Recognition of ribosomal protein bS20 by a helical minibinder

The starting design was an 84-residue, four-helix minibinder that lay against small ribosomal subunit protein bS20, from the Terrabacteria group, mainly through its third helix. Binding was never measured; every structure and effect described here came from computational prediction.

Target sequence: MPNIKSAIKRVKTNASANAQNSHTKSTMRTAVKKAENASLNNEENAKELLQSAIKQVDKAASKGLIHKNTAARKKAQLMKKA

Starting binder: SEEELHEILVEMLRNGINRMVRFLENTDDPAEIRRASRRFIRYLDRIQDASEDEDLIDVLDEIMQALDNAKSPEELLAFLRQFQ

The two are predicted to dock like this:
């Protein structure tokens, strides 16, 4: 079996062992999904949700939980929808 | 399919890791290492953008952080070898 798949899980498990950091990443993912769905469905609150998601992406990046390129790309995608 | 795409992206990551490890084993110049690391970050960024697998997305963040933050080529090499 490819060693890389077990390494992916091992490295992720080690990185996510901190419950506070895991919560921060989960909150960001939830906010992004919610904003994207609201935007796709033309919901009245889509702009508010997009701005909230951008804040969560920035928070995760400032804590070093996602790479700065990841954050820049995700923010650009969200800003286009706003 | 999504499963087929995921397998392609994992193979791309594997190939990228192998190439970067070979580069680090044969290169001592810090400037060349920084340039290669930035190229590899761009490569990983494209893989991450295409992926919907949260485990792969998360580990790509860790690898990109290691490329930026490793204190030495030896530390970076040890980290990347975990994926071989």
């Amino acid at each position: 079996m490819p060693n890389i798949k077990s390494a992916i899980k091992r490295v992720k498990t080690n990185a996510s062992a901190n419950a506070q950091n895991s919560h921060t990443k989960s909150t960001m993912r939830t906010a992004v999904k919610k904003a994207e769905n609201a935007s796709l469905n033309n919901e009245e609150n889509a702009k508010e949700l997009l701005q909230s998601a951008i804040k969560q992406v920035d928070k995760a990046a400032s804590k070093g939980l996602i790479h700065k390129n990841t954050a820049a790309r995700k923010k650009a995608q969200l800003m286009k929808k706003a | 399919s999504e499963e087929e795409l995921h397998e392609i992206l994992v193979e791309m990551l594997r190939n990228g890791i192998n190439r970067m490890v070979r580069f680090l084993e044969n290169t001592d110049d810090p400037a060349e290492i920084r340039r290669a690391s930035r190229r590899f970050i761009r490569y990983l960024d494209r893989i991450q953008d295409a992926s919907e697998d949260e485990d792969l997305i998360d580990v790509l963040d860790e690898i990109m952080q290691a490329l930026d933050n490793a204190k030495s080529p030896e530390e970076l090499l040890a980290f990347l070898r975990q994926f071989q």

The binder's first and fourth helices helped cover a nonpolar patch formed by target Ile4, Ala7, Ile8 and Val11. Its second helix met target Thr70 and Arg73. Its acidic third helix ran from target Lys12, Lys25 and Arg29 to the loop bearing target His67. Each step was compared with the parent sequence, the best design up to that point.

The first step changed binder Glu54, which grazed target Arg29 from the third helix, to Gln. The predicted hold on the target was neither firmer nor looser, and the parent sequence stayed. Gln54 rested against Arg29, suggesting that the negative charge here had contributed little.

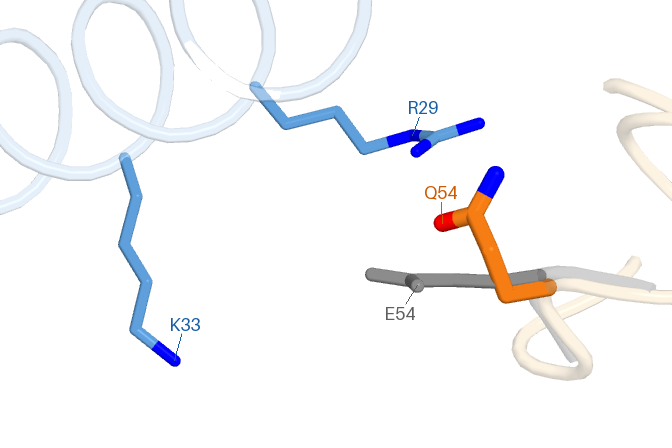
Glu54 to Gln near target Arg29 and Lys33, with the old side chain gray, the new one orange and target residues blue. The close-ups each come from a single predicted structure, whose polar contacts are dashed; only those that persist from model to model count as bonds in the text.

Binder Asp68, hydrogen-bonded to target His67, was next changed to Asn. In the model, this severely impaired recognition, and the mutation was dropped. No reliable placement emerged. Asn has nearly the shape of Asp, so the charge, or the stronger hydrogen bond a carboxylate accepts, probably mattered.

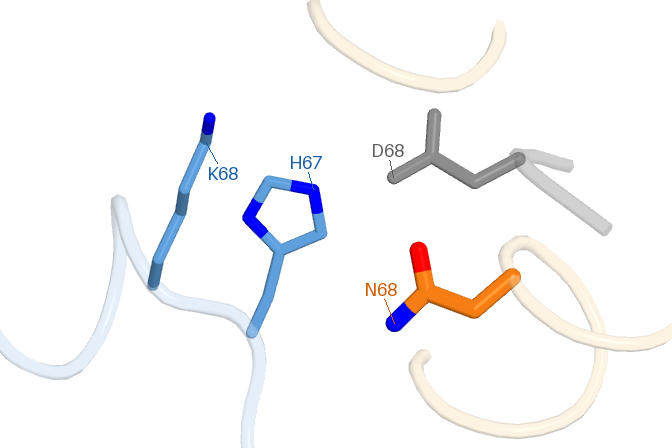
Asp68 to Asn, with target His67 and Lys68.

One step combined binder Glu54 to Trp, Val59 to Leu and Gln84 to Leu. Glu54 had brushed target Arg29, Val59 had lain on target Ile8 and Val11, and Gln84 had made a backbone hydrogen bond with target Asn3. Predicted binding was diminished, and the set was discarded. The complex was too uncertain for blame to be assigned.

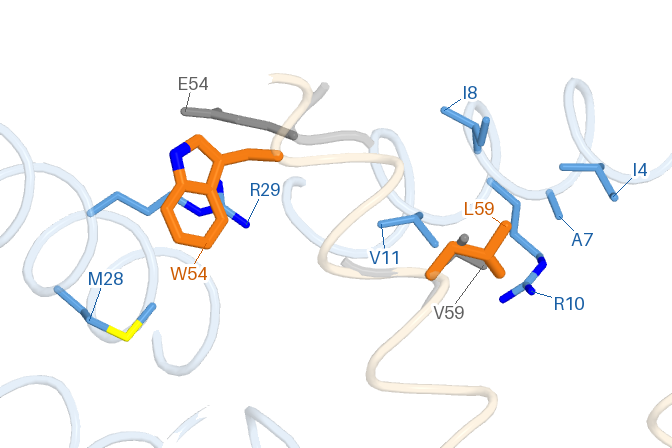
Val59 to Leu and Glu54 to Trp, with target residues including Ile8, Val11 and Arg29.

Binder Met64, which leaned on target His67, was then changed to Ile. Much of the predicted affinity was lost, so Met stayed. The variant had no dependable binding geometry. A flexible, unbranched side chain may fit against the histidine ring in a way that β-branched Ile cannot.

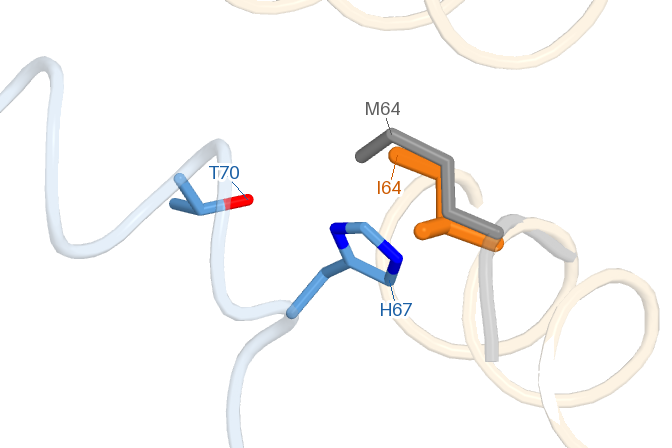
Met64 to Ile, laid onto the earlier design's pose, with target His67 and Thr70.

Another step changed binder Glu54, at the fringe of target Arg29, to Tyr. The variant was predicted to bind better and became the parent sequence. Tyr54 lay against Arg29. Since Gln had also reached it without benefit, the gain plausibly came from the aromatic ring, which pairs well with a flat guanidinium cation.

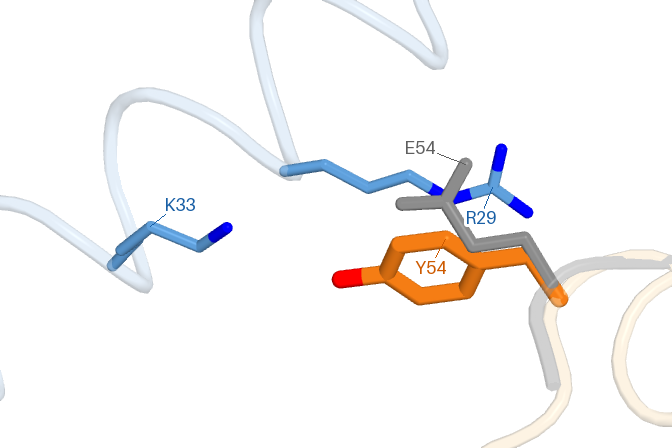
Glu54 to Tyr, with target Arg29 and Lys33.

Binder Asp58 to Arg, Asp61 to Ser and Phe83 to Tyr came together. Asp58 had formed salt bridges with target Lys25 and Arg29, and Phe83 had covered target Ala7 and Val11. Asp61 had touched target Ile66 and hydrogen-bonded to target Thr70 and the His67 backbone. The modelled hold was far looser, and none was kept. No credible arrangement was found. Charge repulsion at position 58 was a plausible cause, though untested alone.

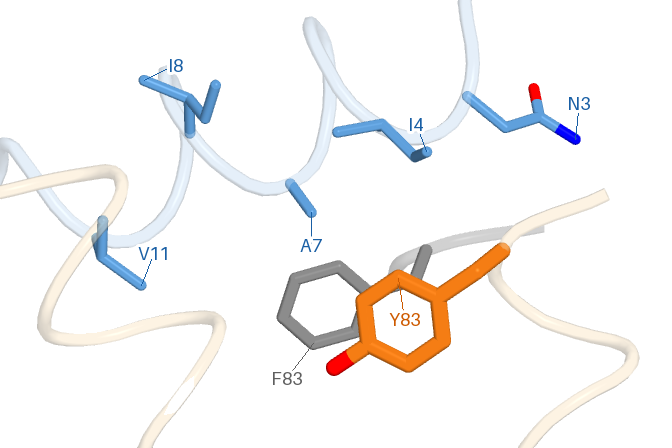
Phe83 to Tyr, with target Asn3, Ile4, Ala7, Ile8 and Val11.

Binder Glu62, without a persistent target contact in this parent sequence, was changed to Met. According to the model, recognition probably suffered, and Glu remained. Met62 reached target Val11 and Ala15, while binder Val59 lost Val11. Displacing that neighbor, or removing an acid near a basic target, may have outweighed the new contacts.

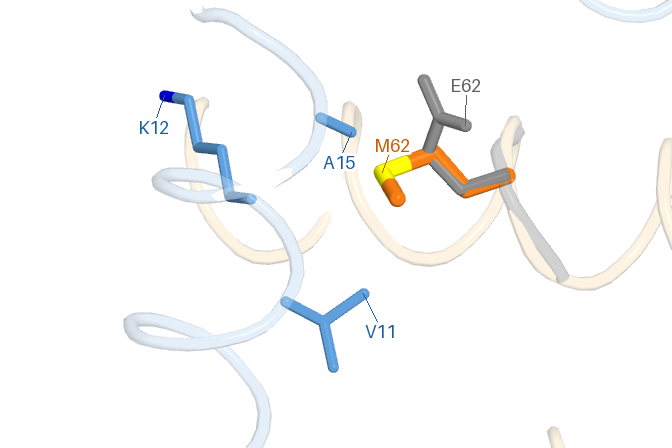
Glu62 to Met, with target Val11, Lys12 and Ala15.

The next step joined binder Asp49 to Asn, Asp55 to Arg and Gln65 to Ser. Asp49 had paired with target Arg73 and Gln77, and Asp55 had skimmed target Ile8 and Lys9. Gln65 had touched target His67 and hydrogen-bonded to the backbone of target Gly64 and Ile66. Computed binding was greatly diminished, and the set was rejected. The binder's position was unresolved, but its shift toward positive charge probably suited this target poorly.

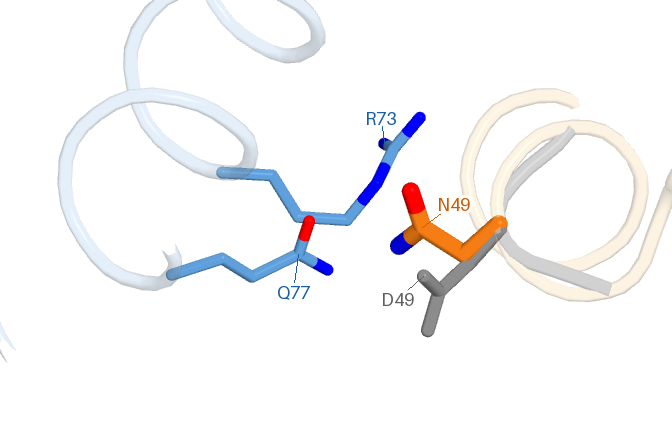
Asp49 to Asn, laid onto the earlier design's pose, with target Arg73 and Gln77.

Binder Ile57, in the third helix and lacking a lasting target contact, was changed to Glu. Predicted affinity was gained, and the mutation was carried forward. Glu57 formed a salt bridge with target Lys74, which likely explained the gain, although contacts around the nonpolar patch also rearranged.

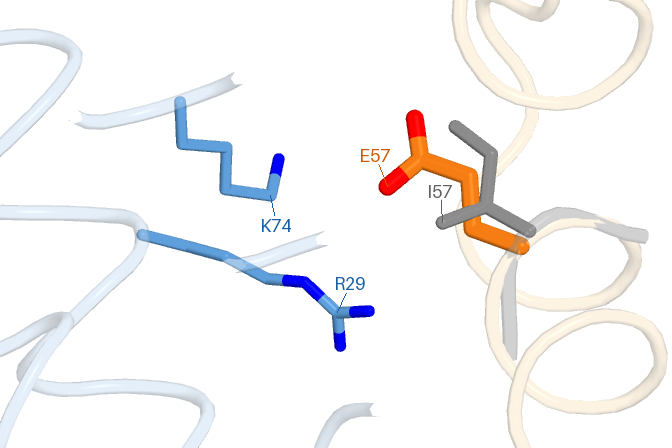
Ile57 to Glu, with target Arg29 and Lys74.

Binder Asp49 to Glu, Asp55 to Ala and Asp58 to Tyr followed. These aspartates had formed salt bridges with target Arg73, with Lys12, and with Lys25 and Arg29, respectively. Predicted binding was far worse, and the parent sequence stood. The binder shifted, Glu49 found no stable partner, and Glu57 lost target Lys74. Ala55 and Tyr58 both reached target Val11, but nonpolar contact apparently could not replace the ion pairs.

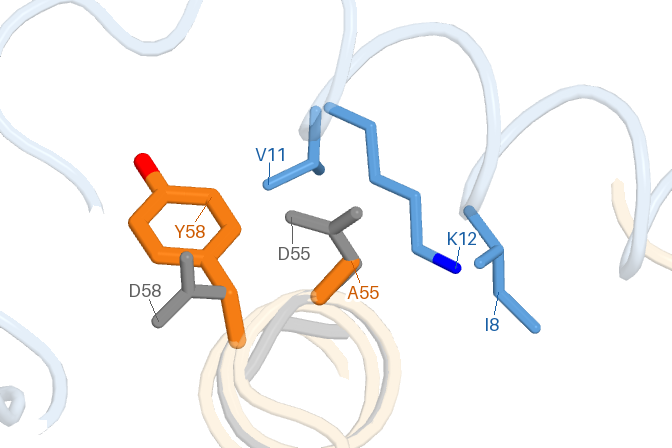
Asp55 to Ala and Asp58 to Tyr, the old binder laid onto the new pose, with target Ile8, Val11 and Lys12.

Another combination was binder His6 to Phe, Arg14 to Gln and Gln65 to Ile. His6 had lacked a regular partner, Arg14 had grazed target Ile4, and Gln65 had touched target His67 and hydrogen-bonded to the target Gly64 backbone. The modelled hold was firmer, and all three entered the parent sequence. Phe6 met target Ile8, Gln14 met Ile4, and Ile65 lay on target Ile66 and His67. Added nonpolar contact and reduced positive charge may both have helped, though no mutation could be credited individually.

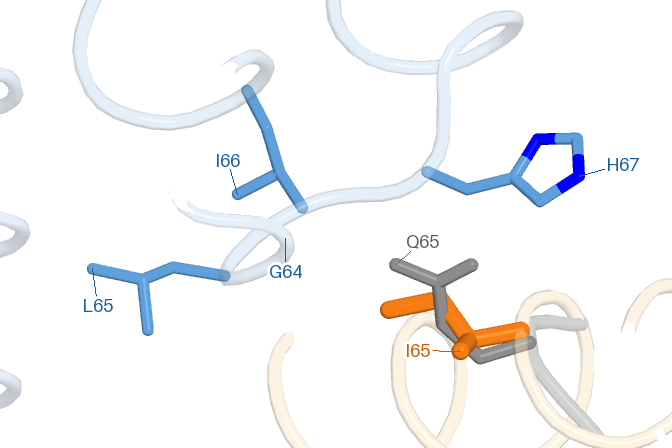
Gln65 to Ile, with target Gly64, Leu65, Ile66 and His67.

Binder Asp61, hydrogen-bonded to target Thr70 and the His67 backbone, was changed to Pro. The model indicated greatly impaired recognition, and Asp was retained. Pro61 only brushed target Leu65 and Ile66. It could not supply those hydrogen bonds and may also have strained the third helix.

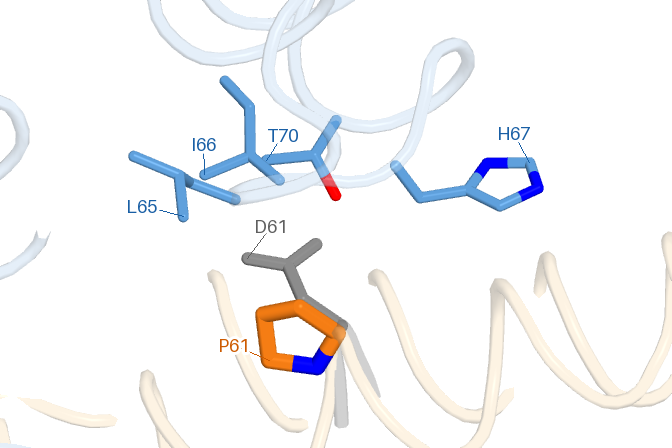
Asp61 to Pro, with target Leu65, Ile66, His67 and Thr70.

The same binder Asp61, which also touched target Ile66, was then changed to Ile. Predicted binding was sharply diminished, and the mutation was discarded. Ile61 kept the Ile66 contact but made no hydrogen bonds, and binder Ile65 left the target loop. Because Ile fits a helix far better than Pro, loss of the carboxylate was the likelier shared cause.

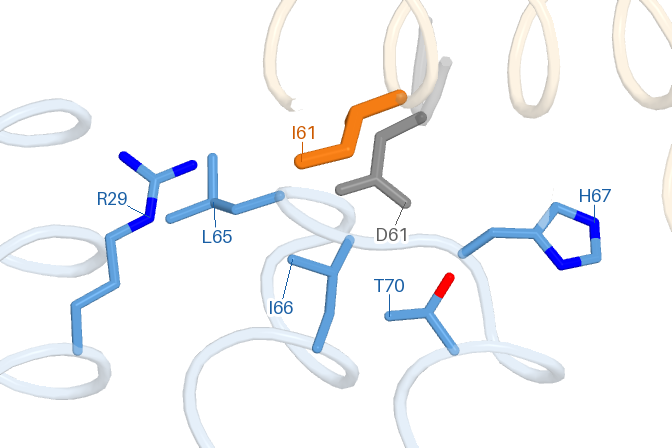
Asp61 to Ile, with target Arg29, Leu65, Ile66, His67 and Thr70.

Binder Asp55, now touching target Ile8 and salt-bridged to target Lys12, was changed to Arg on its own. A large part of the computed affinity was lost, so Asp stayed. Arg55 still touched both residues, but the ion pair was gone, and like charges probably repelled.

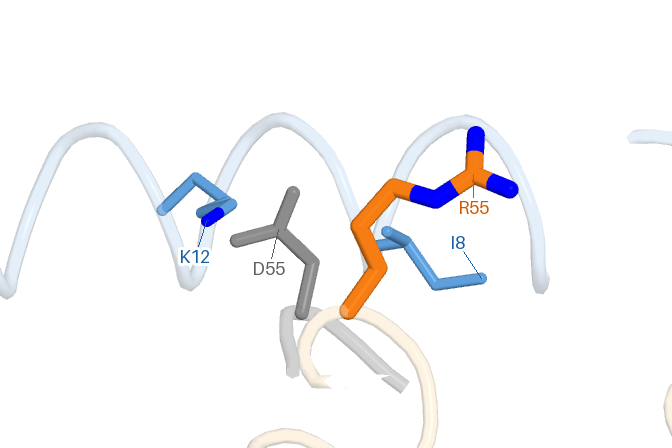
Asp55 to Arg, with target Ile8 and Lys12.

Binder Val10 to Ile, Arg81 to Met and Phe83 to Arg were made together. Val10 had touched target Ile4, Phe83 had covered target Ile4 and Ala7, and Arg81 had no consistent contact. The variant was predicted to bind worse and was set aside. Ile10 kept Ile4, Met81 remained unengaged, and Arg83 only grazed target Ile4 and Val11. Replacing a ring with a charge on the nonpolar patch was a likely, but unisolated, cause.

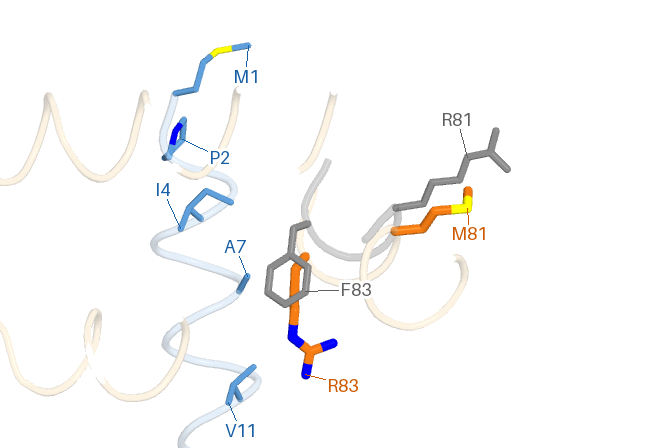
Phe83 to Arg and Arg81 to Met, with target Met1, Pro2, Ile4, Ala7 and Val11.

Binder Gln14 to Leu, Tyr54 to Trp and Asp61 to Gln came next. Gln14 had touched target Ile4, Tyr54 had lain on target Arg29, and Asp61 had bonded to target His67 and Thr70. The predicted hold was much looser, and none was adopted. Trp54 and Gln61 preserved their predecessors' contacts, but Leu14 lost Ile4 and binder Gln48 lost Thr70. The contacts hardly explained so large a decline, though the missing charge at position 61 may have contributed.

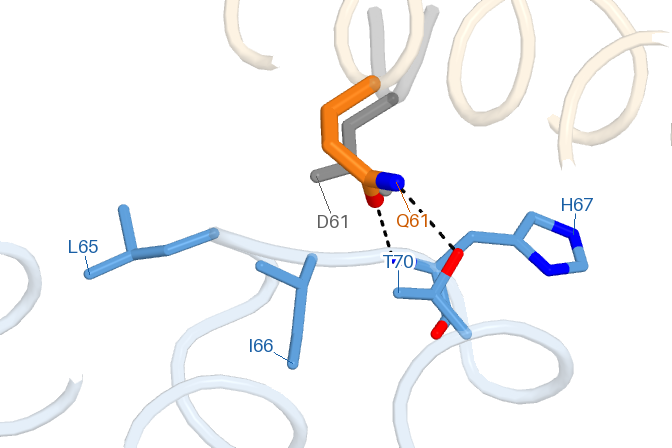
Asp61 to Gln, with target Leu65, Ile66, His67 and Thr70.

Binder Asp68, which rested on target His67 and hydrogen-bonded to it, was changed to Glu. The model suggested that recognition was impaired, and Asp was kept. Glu68 retained the hydrogen bond and added a salt bridge to target Lys68, but no longer nestled against the histidine. Taken with the Asn variant, this implied that both charge and short length mattered.

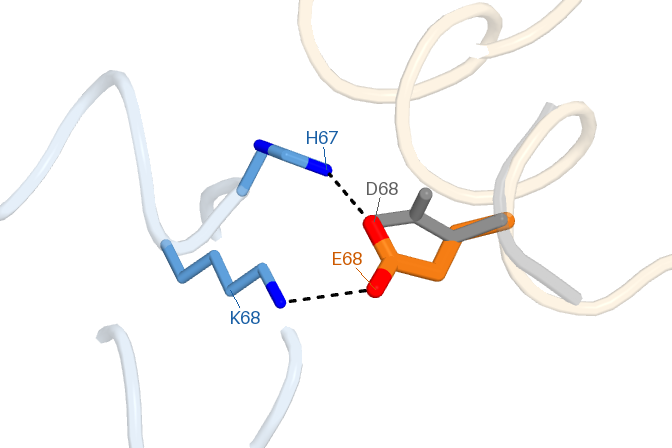
Asp68 to Glu, with target His67 and Lys68.

The best design carried His6 to Phe, Arg14 to Gln, Glu54 to Tyr, Ile57 to Glu and Gln65 to Ile. It was predicted to bind far better than the starting design, with a confidently modelled interface.

Final binder: SEEELFEILVEMLQNGINRMVRFLENTDDPAEIRRASRRFIRYLDRIQDASEDYDLEDVLDEIMIALDNAKSPEELLAFLRQFQ

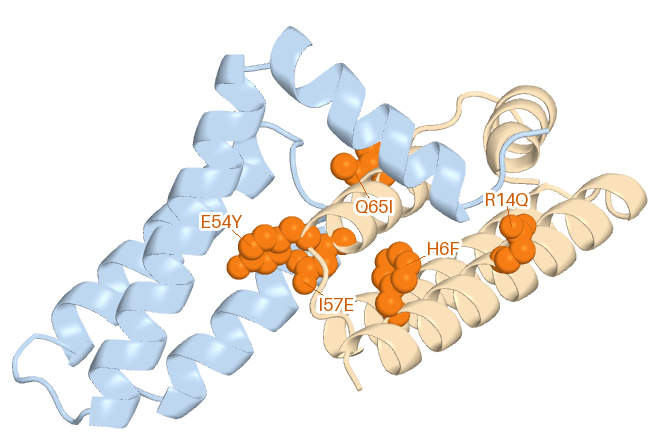
The final complex, with the target pale blue, the binder pale orange and side chains that differ from the start as orange spheres.

The predictions favored an acidic binder face with nonpolar support. Single mutations argued for binder Asp61 and Asp68 at the target's His67 loop, flexible Met64 beside them, Asp55 opposite target Lys12, Glu57 opposite target Lys74, and Tyr54 on target Arg29. Less direct evidence supported binder Asp49 at target Arg73, Asp58 at target Lys25 and Arg29, Ile65 on the loop, and Phe6, Val59 and Phe83 over the nonpolar patch. The changes to avoid, by these predictions, were placing positive charge opposite the target's basic residues, removing or lengthening the aspartates at the loop, introducing β-branching at binder position 64, and trading acids for nonpolar contact at binder positions 61 and 62.